Designing a minibinder against bacterial ribosomal protein bL9

The target is the bacterial large ribosomal subunit protein bL9, with the sequence: MKVILNETVPKVGKRGQVVNVANGFARNFLFPRGLAVVADKGQLKVLELRRAKLEKLDSETLSSAESVREKIHGKEVRIEAKAGADTTKLFGAVTSQDIADAIKSQLKVELEKKQIGLLTPIKRLGRHKVEIDLHRQVDASVELFVFDPEHPTEEPAEAKAAEAAPEEPA

The starting minibinder is: GDEGEEEDAYLERWFRFVLENYEFLMDLLEHPEDLSPEDIAAVRKMVEKSREDLEELAREMRERRAQ

Co-folded model of the target and the binder:
Amino acid sequence: MKVILNETVPKVGKRGQVVNVANGFARNFLFPRGLAVVADKGQLKVLELRRAKLEKLDSETLSSAESVREKIHGKEVRIEAKAGADTTKLFGAVTSQDIADAIKSQLKVELEKKQIGLLTPIKRLGRHKVEIDLHRQVDASVELFVFDPEHPTEEPAEAKAAEAAPEEPA
Amino acid sequence: GDEGEEEDAYLERWFRFVLENYEFLMDLLEHPEDLSPEDIAAVRKMVEKSREDLEELAREMRERRAQ
């Protein structure tokens, strides 16, 4: 019997697959648990239409993701944090939510924290490159500048040196 | 445990499955410009069948409650 799986079933198939199973297995295990439906002509047409709509939506959201990438990619995002005396180590950490909030306020782009490619919270001052997952085919990165207003040696001296250095005539 | 409870759970899951397909098909008809004429006709036919299936399932669920 051909069935469409509504859920991934171990050793049978993945969600959305059309598989052949024994009639008794379908009637006594799959159908009662809502794990599959009969793969009749109507259900196969619905599956085709669902796949086509997902593909169209993926294509449409690609364009939107590219627009968002243009707004944020390569941009600097500043985050204030507190570090211990004589160290770059933060008392706390910068989380994905903190980054999302900073991007929203500074770059006017609303992201969800799950889009922030941060494996572990940031625990040090300085510059950090963070990947943003916008779409299956679109990634962006932002440069976080994590600074402590109580550590002026890091900002004034480096900022002056950086401004002087970029004007090198080559 | 109870066979009556399992059958009621099955009917409810089936009703929800048919309802989700019905809603998806209705959503497709809100933007018919994205469909071929053949697909529009097929979707309209499936909408009608889904509506009939939902009415039958709802009737069956009421009858089981009346027991």
């Amino acid at each position: 019997m051909k069935v469409i799986l509504n859920e991934t079933v171990p050793k049978v198939g993945k969600r959305g697959q059309v598989v052949n199973v024994a009639n008794g297995f379908a009637r006594n295990f799959l159908f009662p648990r809502g794990l599959a439906v009969v793969a009749d002509k109507g259900q196969l047409k619905v599956l085709e239409l669902r796949r086509a709509k997902l593909e169209k939506l993926d294509s449409e959201t690609l364009s939107s993701a590219e627009s968002v990438r243009e707004k944020i990619h390569g941009k600097e995002v500043r985050i204030e944090a507190k570090a211990g005396a004589d160290t770059t180590k933060l008392f706390g950490a910068v989380t994905s939510q903190d980054i999302a909030d900073a991007i929203k306020s500074q770059l006017k782009v609303e992201l969800e924290k799950k889009q922030i490619g941060l494996l572990t919270p940031i625990k040090r001052l300085g510059r950090h490159k963070v990947e943003i997952d916008l779409h299956r085919q679109v990634d962006a990165s932002v440069e976080l500048f994590v600074f402590d207003p109580e550590h002026p040696t890091e900002e004034p001296a480096e900022a002056k040196a950086a401004e002087a250095a970029p004007e090198e005539p080559a | 445990g109870d066979e009556g409870e399992e059958e009621d759970a099955y009917l409810e899951r089936w009703f929800r499955f048919v309802l989700e397909n019905y809603e998806f098909l209705m959503d497709l008809l809100e933007h018919p410009e994205d469909l071929s004429p053949e697909d529009i006709a097929a979707v309209r036919k499936m909408v009608e069948k889904s509506r009939e299936d939902l009415e039958e399932l709802a009737r069956e669920m009421r009858e089981r409650r009346a027991q």

All structures and binding outcomes here are computed, and none has been measured.

The first design combines W14A, F17Y and L19K, and it ranks far lower than the starting binder. All three positions lie in helix 1, where Trp14 originally rests on target Val37, Phe17 on target Val37 and Gln43, and Leu19 has no lasting contact. The variant cannot be placed reliably on the target. Removing one ring and making another more polar may spoil this packing, but the effects cannot be separated.

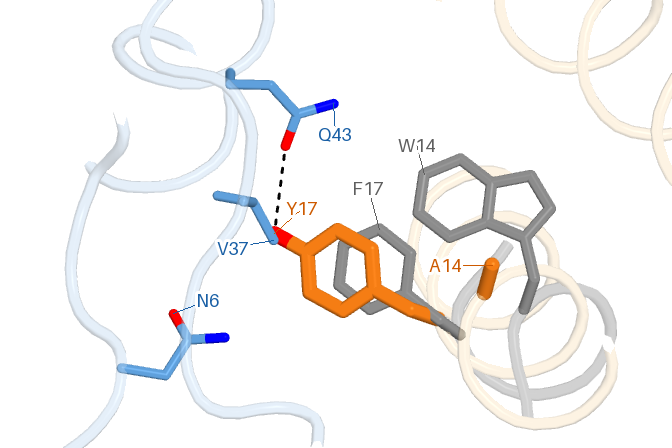
F17Y and W14A beside target Asn6, Val37 and Gln43, with old side chains in gray, new ones in orange and target residues in blue. In every panel, a dashed line is a polar contact in that particular model; the description keeps to bonds found in a majority of the models.

With Y10R alone, predicted binding is improved over the start. In helix 1, Tyr10 lies on target Phe31 and Pro32, whereas Arg10 runs along Pro32, Arg33 and Gly34. Binder Arg13 trades its hydrogen bond to the target Pro32 backbone for a salt bridge with Glu7 and a bond from its own backbone to Asn6. Binder Glu20 also pairs with target Arg15. Arginine seems to help the helix settle into a wider polar network, and this design becomes the current lead.

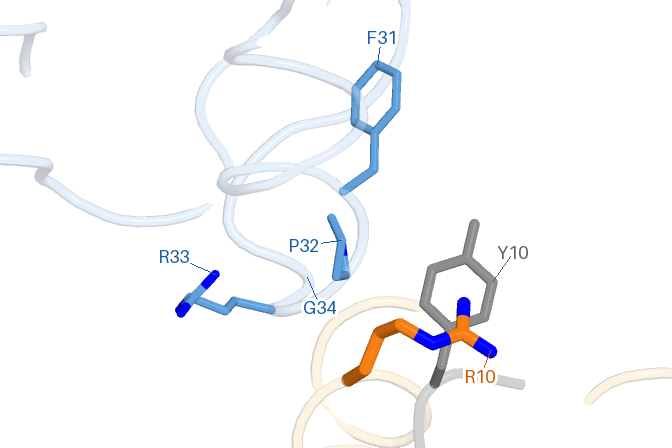
Y10R with target Phe31, Pro32, Arg33 and Gly34.

Adding E6I gives a design that ranks higher, and it is carried forward. Near the start of helix 1, Glu6 only grazes target Arg33, and Ile6 grazes both Pro32 and Arg33. A nonpolar side chain may suit the proline ring, but such light contacts do not really explain the gain.

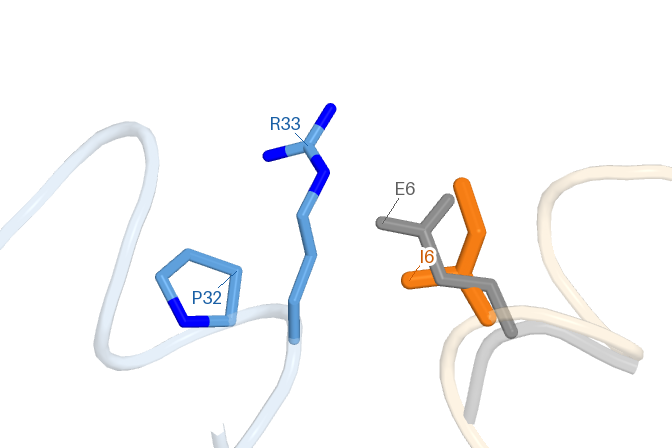
E6I near target Pro32 and Arg33.

The design with D2P, W14Q and F24I is predicted to bind much more weakly than the current lead. Binder position 2 stays clear of the target, and position 14 only brushes target Asn6 either way. In helix 1, Phe24 covers target Val46, Leu49 and Arg50, but Ile24 reaches only Arg50, which also loses its hydrogen bonds to binder Glu20 and Asn21. The missing ring is a likely cause, though it is not tested alone.

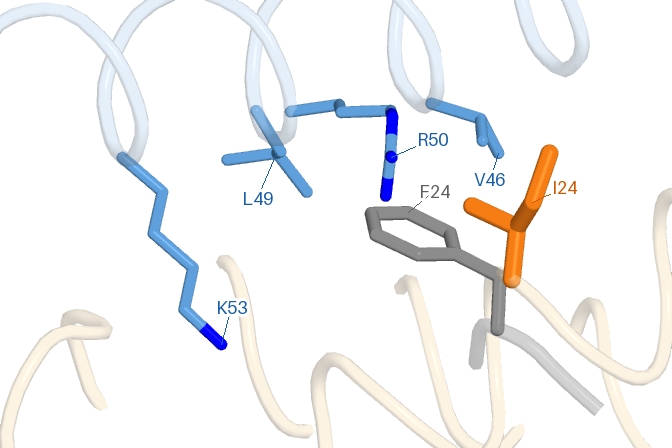
F24I with target Val46, Leu49, Arg50 and Lys53.

Together, W14F, A42F and R65A rank better, and all three enter the current lead. In helix 2, Ala42 has no stable contact, while Phe42 lies against target Gly42, Lys45, Val46 and Leu49, although binder Met46 gives up target Val46. Binder Phe14 sits on target Val37 where tryptophan only brushed Asn6, and position 65 remains off the interface. Glycine leaves room on a helix surface, so a ring there plausibly buries the surrounding nonpolar atoms, but Phe14 may contribute too.

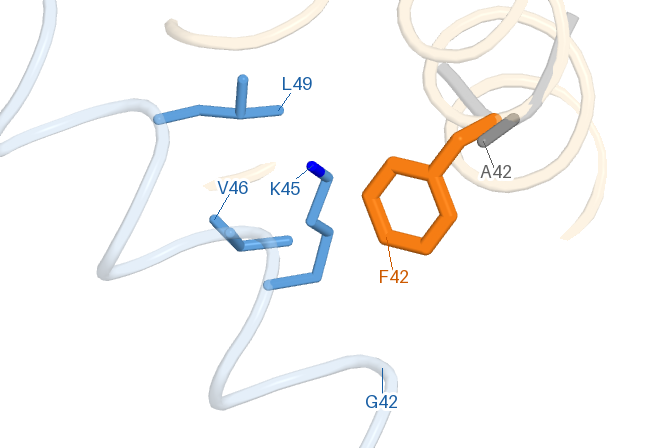
A42F with target Gly42, Lys45, Val46 and Leu49.

Predicted binding is sharply reduced by R13K, F42Y and V43L. In the current lead, Arg13 engages target Asn6, Glu7 and Arg33 through Leu35, Phe42 covers the patch around target Val46, and Val43 skims target Leu49. The variant has no dependable bound structure, so its contacts cannot be read. Substitutions that each look conservative can evidently be costly in combination.

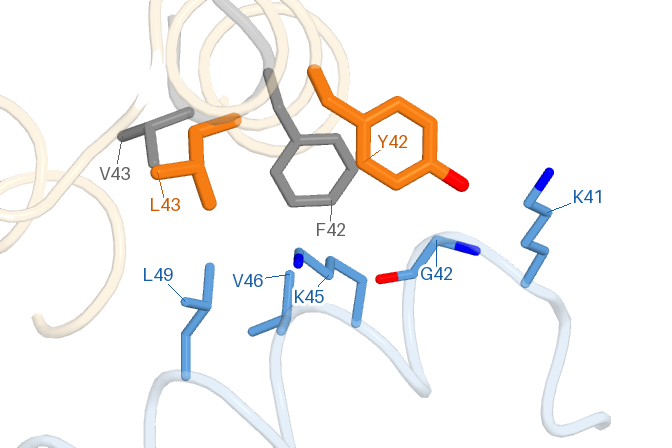
F42Y and V43L near target Gly42, Lys45, Val46 and Leu49.

A design carrying R10D, F24V and D34W ranks far worse, and the binder shifts on the target. Asp10 keeps only a trace of contact with target Pro32, and Val24 holds target Arg50 but leaves Val46 and Leu49. In the binder's loop, Trp34 replaces a salt bridge to target Lys56 with packing on Lys53, Lys56, Leu57 and Glu60. This new surface apparently cannot offset the losses, which include the hydrogen bonds from binder Arg13 and Arg16 to target Asn6.

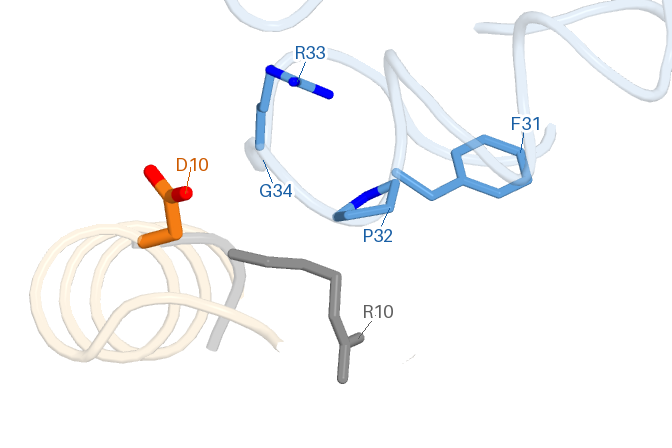
R10D with target Phe31, Pro32, Arg33 and Gly34.

Combining E20S, D34S and D39T greatly reduces predicted binding. Each removes an acid that pairs with a target base: Glu20 in helix 1 with Arg15, Asp34 in the loop with Lys56, and Asp39 in helix 2 with Lys45. No trustworthy placement emerges for the variant. Short neutral hydroxyls cannot form salt bridges, which suggests that these charges matter as a group without showing which matters most.

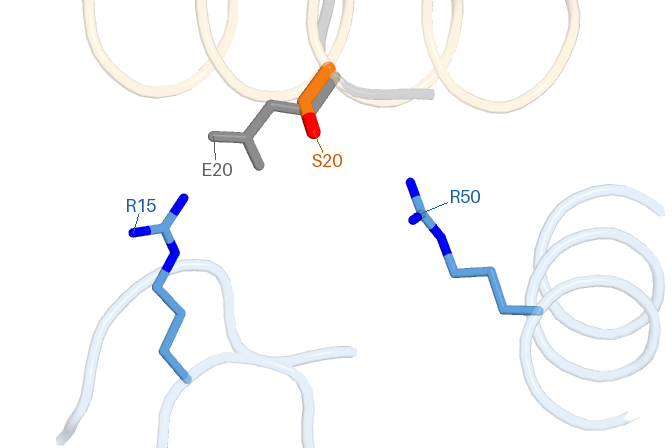
E20S near target Arg15 and Arg50, with the variant laid onto the earlier design's pose.

On its own, R10L ranks far below the current lead. Leu10 lies on target Arg27 and Phe31 instead of Pro32, Arg33 and Gly34, and binder Arg13 loses its polar links to target Asn6, Glu7 and Arg33. Leucine finds a hydrophobic partner, but seemingly at the expense of the network one helical turn away.

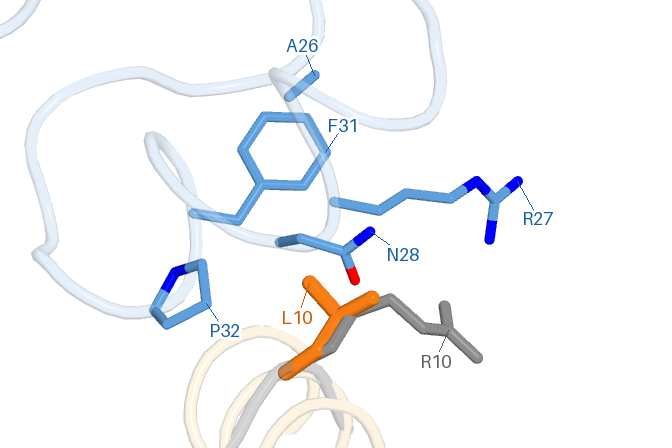
R10L near target Arg27, Phe31 and Pro32, with the old binder laid onto the new pose.

E52R leaves predicted binding essentially unchanged and is not kept. Neither glutamate nor arginine at this helix 2 position makes lasting contact with the target, which probably explains why even a charge reversal is tolerated.

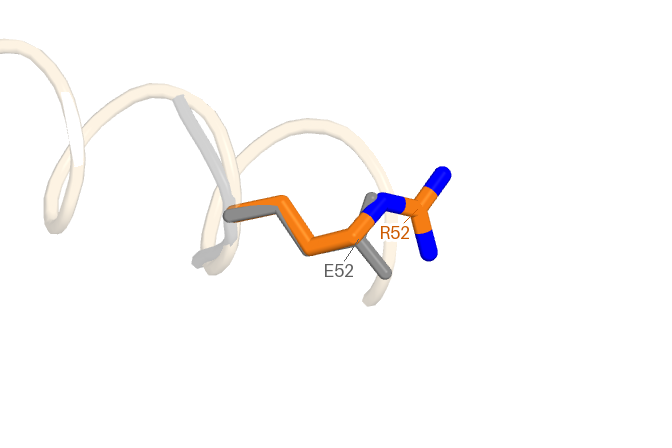
E52R, with no target residue close enough to be drawn.

With F17A, the design is predicted to bind far more weakly. The binder's Phe17 ring spans target Asn6, Val37 and Gln43, while alanine scarcely reaches Asn6. Binder Arg10 also leaves target Gly34, and binder Arg13 and Arg16 lose hydrogen bonds to target Asn6. The ring appears both to bury surface and to hold helix 1 where its polar groups can pair.

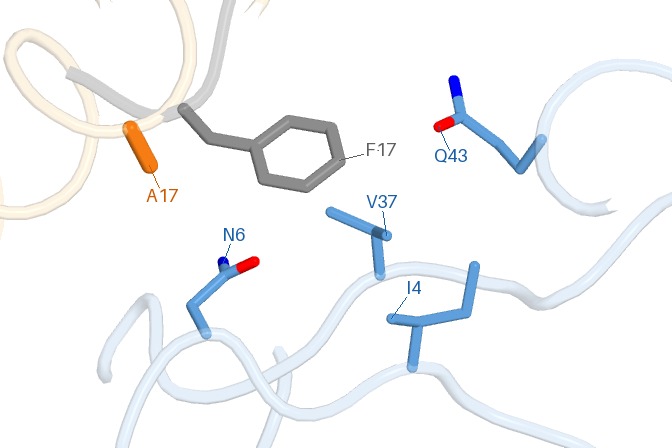
F17A with target Ile4, Asn6, Val37 and Gln43.

V47A ranks about level with the current lead, which stays as it is. This helix 2 position has no persistent target contact with either side chain. Neighboring binder Met46 gains packing on target Gly42 and Val46, to no evident benefit.

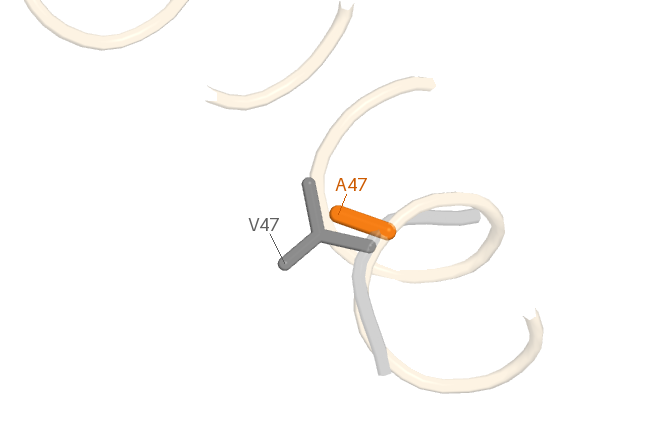
V47A, with no target residue near enough to show.

Predicted binding is reduced by F42I. Binder Ile42 retains target Lys45 but loses Gly42, Val46 and Leu49, and the return of binder Met46 to target Val46 does not make up the difference. This single substitution supports a role for Phe42 itself, whose flat ring probably reaches across a patch too broad for a shorter, branched side chain.

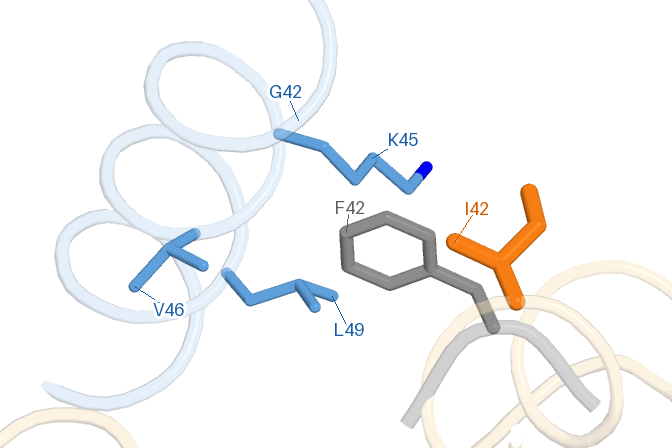
F42I with target Gly42, Lys45, Val46 and Leu49.

The F17L design ranks much lower. Leu17 meets target Gly34 in place of Asn6, Val37 and Gln43. Binder Arg10 loses target Gly34, and binder Arg13 loses both its bond to target Asn6 and its packing on Glu7. Taken with the alanine result, this suggests that position 17 needs the size and shape of the ring as well as its hydrophobicity.

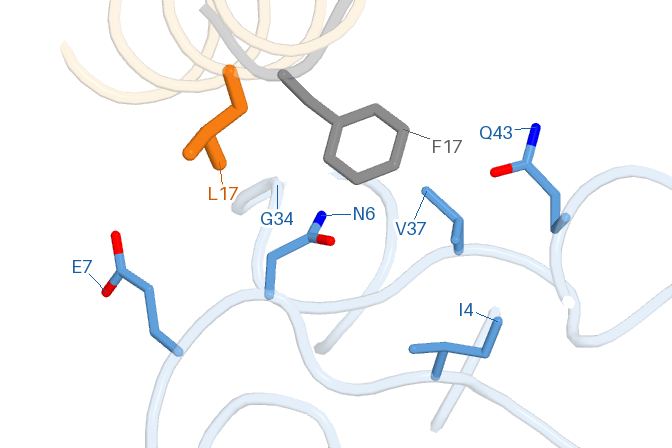
F17L with target Asn6, Gly34, Val37 and Gln43.

When R10L, F17H and N21D are made together, predicted binding is strongly reduced. Leu10 keeps only target Arg33, and His17 only target Asn6. In helix 1, Asp21 exchanges asparagine's hydrogen bonds to target Gln43 and Arg50 for a salt bridge with Arg50, while binder Arg13 loses links to target Asn6 and Glu7. Since R10L is very costly alone, the result says little about the other two substitutions.

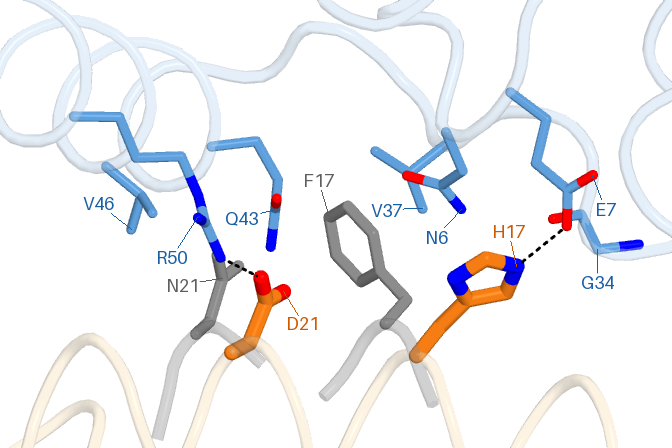
F17H and N21D with target Asn6, Val37, Gln43 and Arg50.

R10M ranks far worse than the current lead. Met10 keeps target Pro32 but not Arg33 or Gly34, and binder Arg13 again loses its bonds to target Asn6 and Glu7. Methionine is long and flexible like arginine, so the charged guanidinium tip is probably what is missing, although no salt bridge from Arg10 appears to explain this.

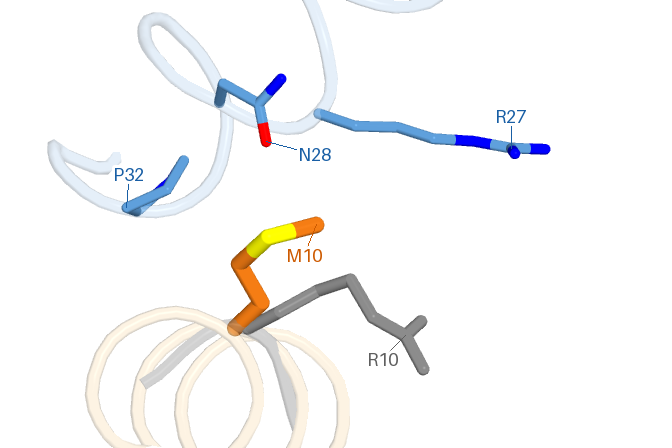
R10M near target Arg27, Asn28 and Pro32, with the old binder laid onto the new pose.

With F14L, V43A and S50Y, predicted binding is about unchanged, and none is adopted. Leu14 only skims target Asn6 and Val37, loosening phenylalanine's hold on Val37, and Ala43 loses a faint contact with target Leu49. In helix 2, Tyr50 reaches the target where serine did not, bonding to Gln43 and resting on Gln43 and Val46. Meanwhile binder Asn21 loses its bond to target Gln43, and binder Phe24 leaves target Val46. Gains and losses may cancel.

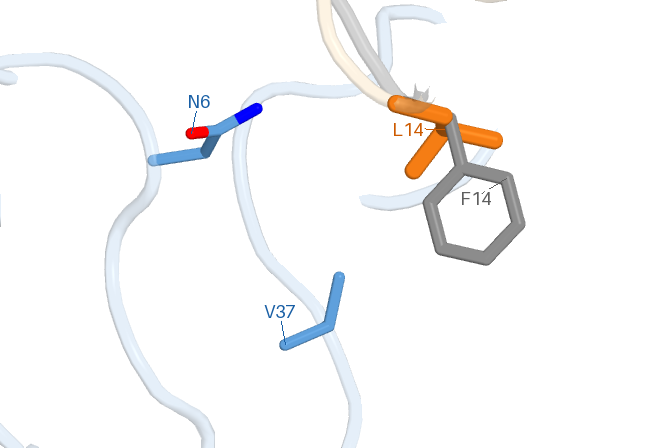
F14L with target Asn6 and Val37.

R13L ranks about the same as the current lead, so arginine stays. Leu13 gives up the salt bridge with target Glu7, the bond to the Arg33 backbone and contact with Leu35. It still lies against target Glu7 and Gly34, and its backbone still bonds to Asn6. That backbone bond and packing therefore seem more important than charge at this position.

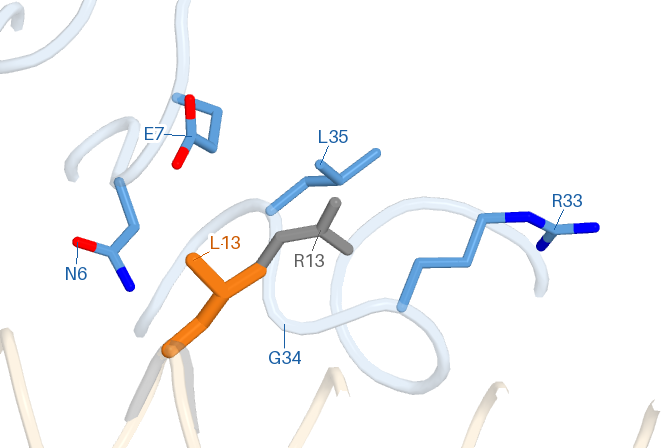
R13L with target Asn6, Glu7, Arg33, Gly34 and Leu35.

The design with R10H, E20A and F42R is predicted to bind much more weakly. It removes the arginine lying along target Pro32 to Gly34 and the acid paired with target Arg15, and it puts a positive charge where a ring faced target Lys45 and its nonpolar neighbors. Any of these could hurt, but the modelled complex is too uncertain to tell them apart.

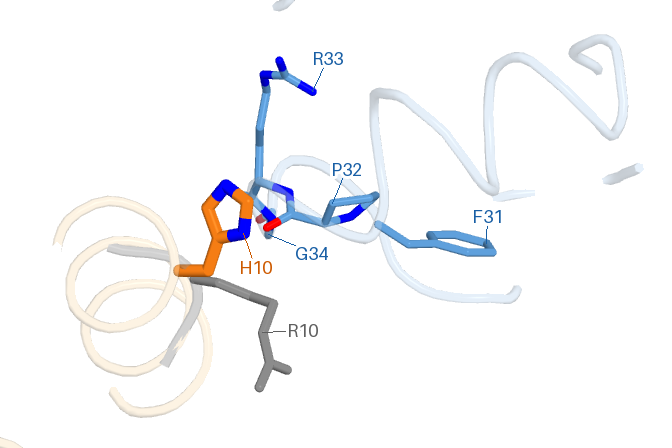
R10H near target Phe31, Pro32, Arg33 and Gly34, with the variant laid onto the earlier design's pose.

The best design overall carries E6I, Y10R, W14F, A42F and R65A. It ranks far higher than the start, and its interface is predicted with confidence. Its sequence is: GDEGEIEDARLERFFRFVLENYEFLMDLLEHPEDLSPEDIAFVRKMVEKSREDLEELAREMRERAAQ

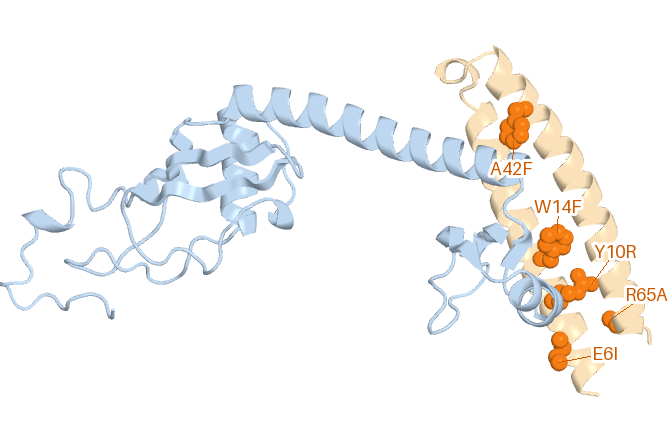
The whole final complex, with the target in pale blue, the binder in pale orange and side chains that differ from the start as orange spheres.

Against this target, the predictions favor phenylalanine at three binder positions: 17 over target Asn6, Val37 and Gln43, 42 over target Gly42, Lys45, Val46 and Leu49, and 24 over target Val46, Leu49 and Arg50. Smaller aliphatic side chains rank lower at each, although position 24 is tested only in combinations. Binder Phe14 adds packing on target Val37, but appears less demanding.

They also favor arginine at binder position 10, along target Pro32 to Gly34, where leucine and methionine are poor replacements. Position 13 accepts arginine or leucine, both of which keep the backbone bond to target Asn6. Around these, binder Arg16 and Asn21 supply hydrogen bonds, and binder Glu20, Asp27, Asp34 and Asp39 meet target Arg15, Lys53, Lys56 and Lys45, respectively. The predictions argue against shrinking the three rings, replacing Arg10 or neutralizing several of these acids at once, and they show little to gain from the substitutions tried at binder positions 47 and 52, off the interface.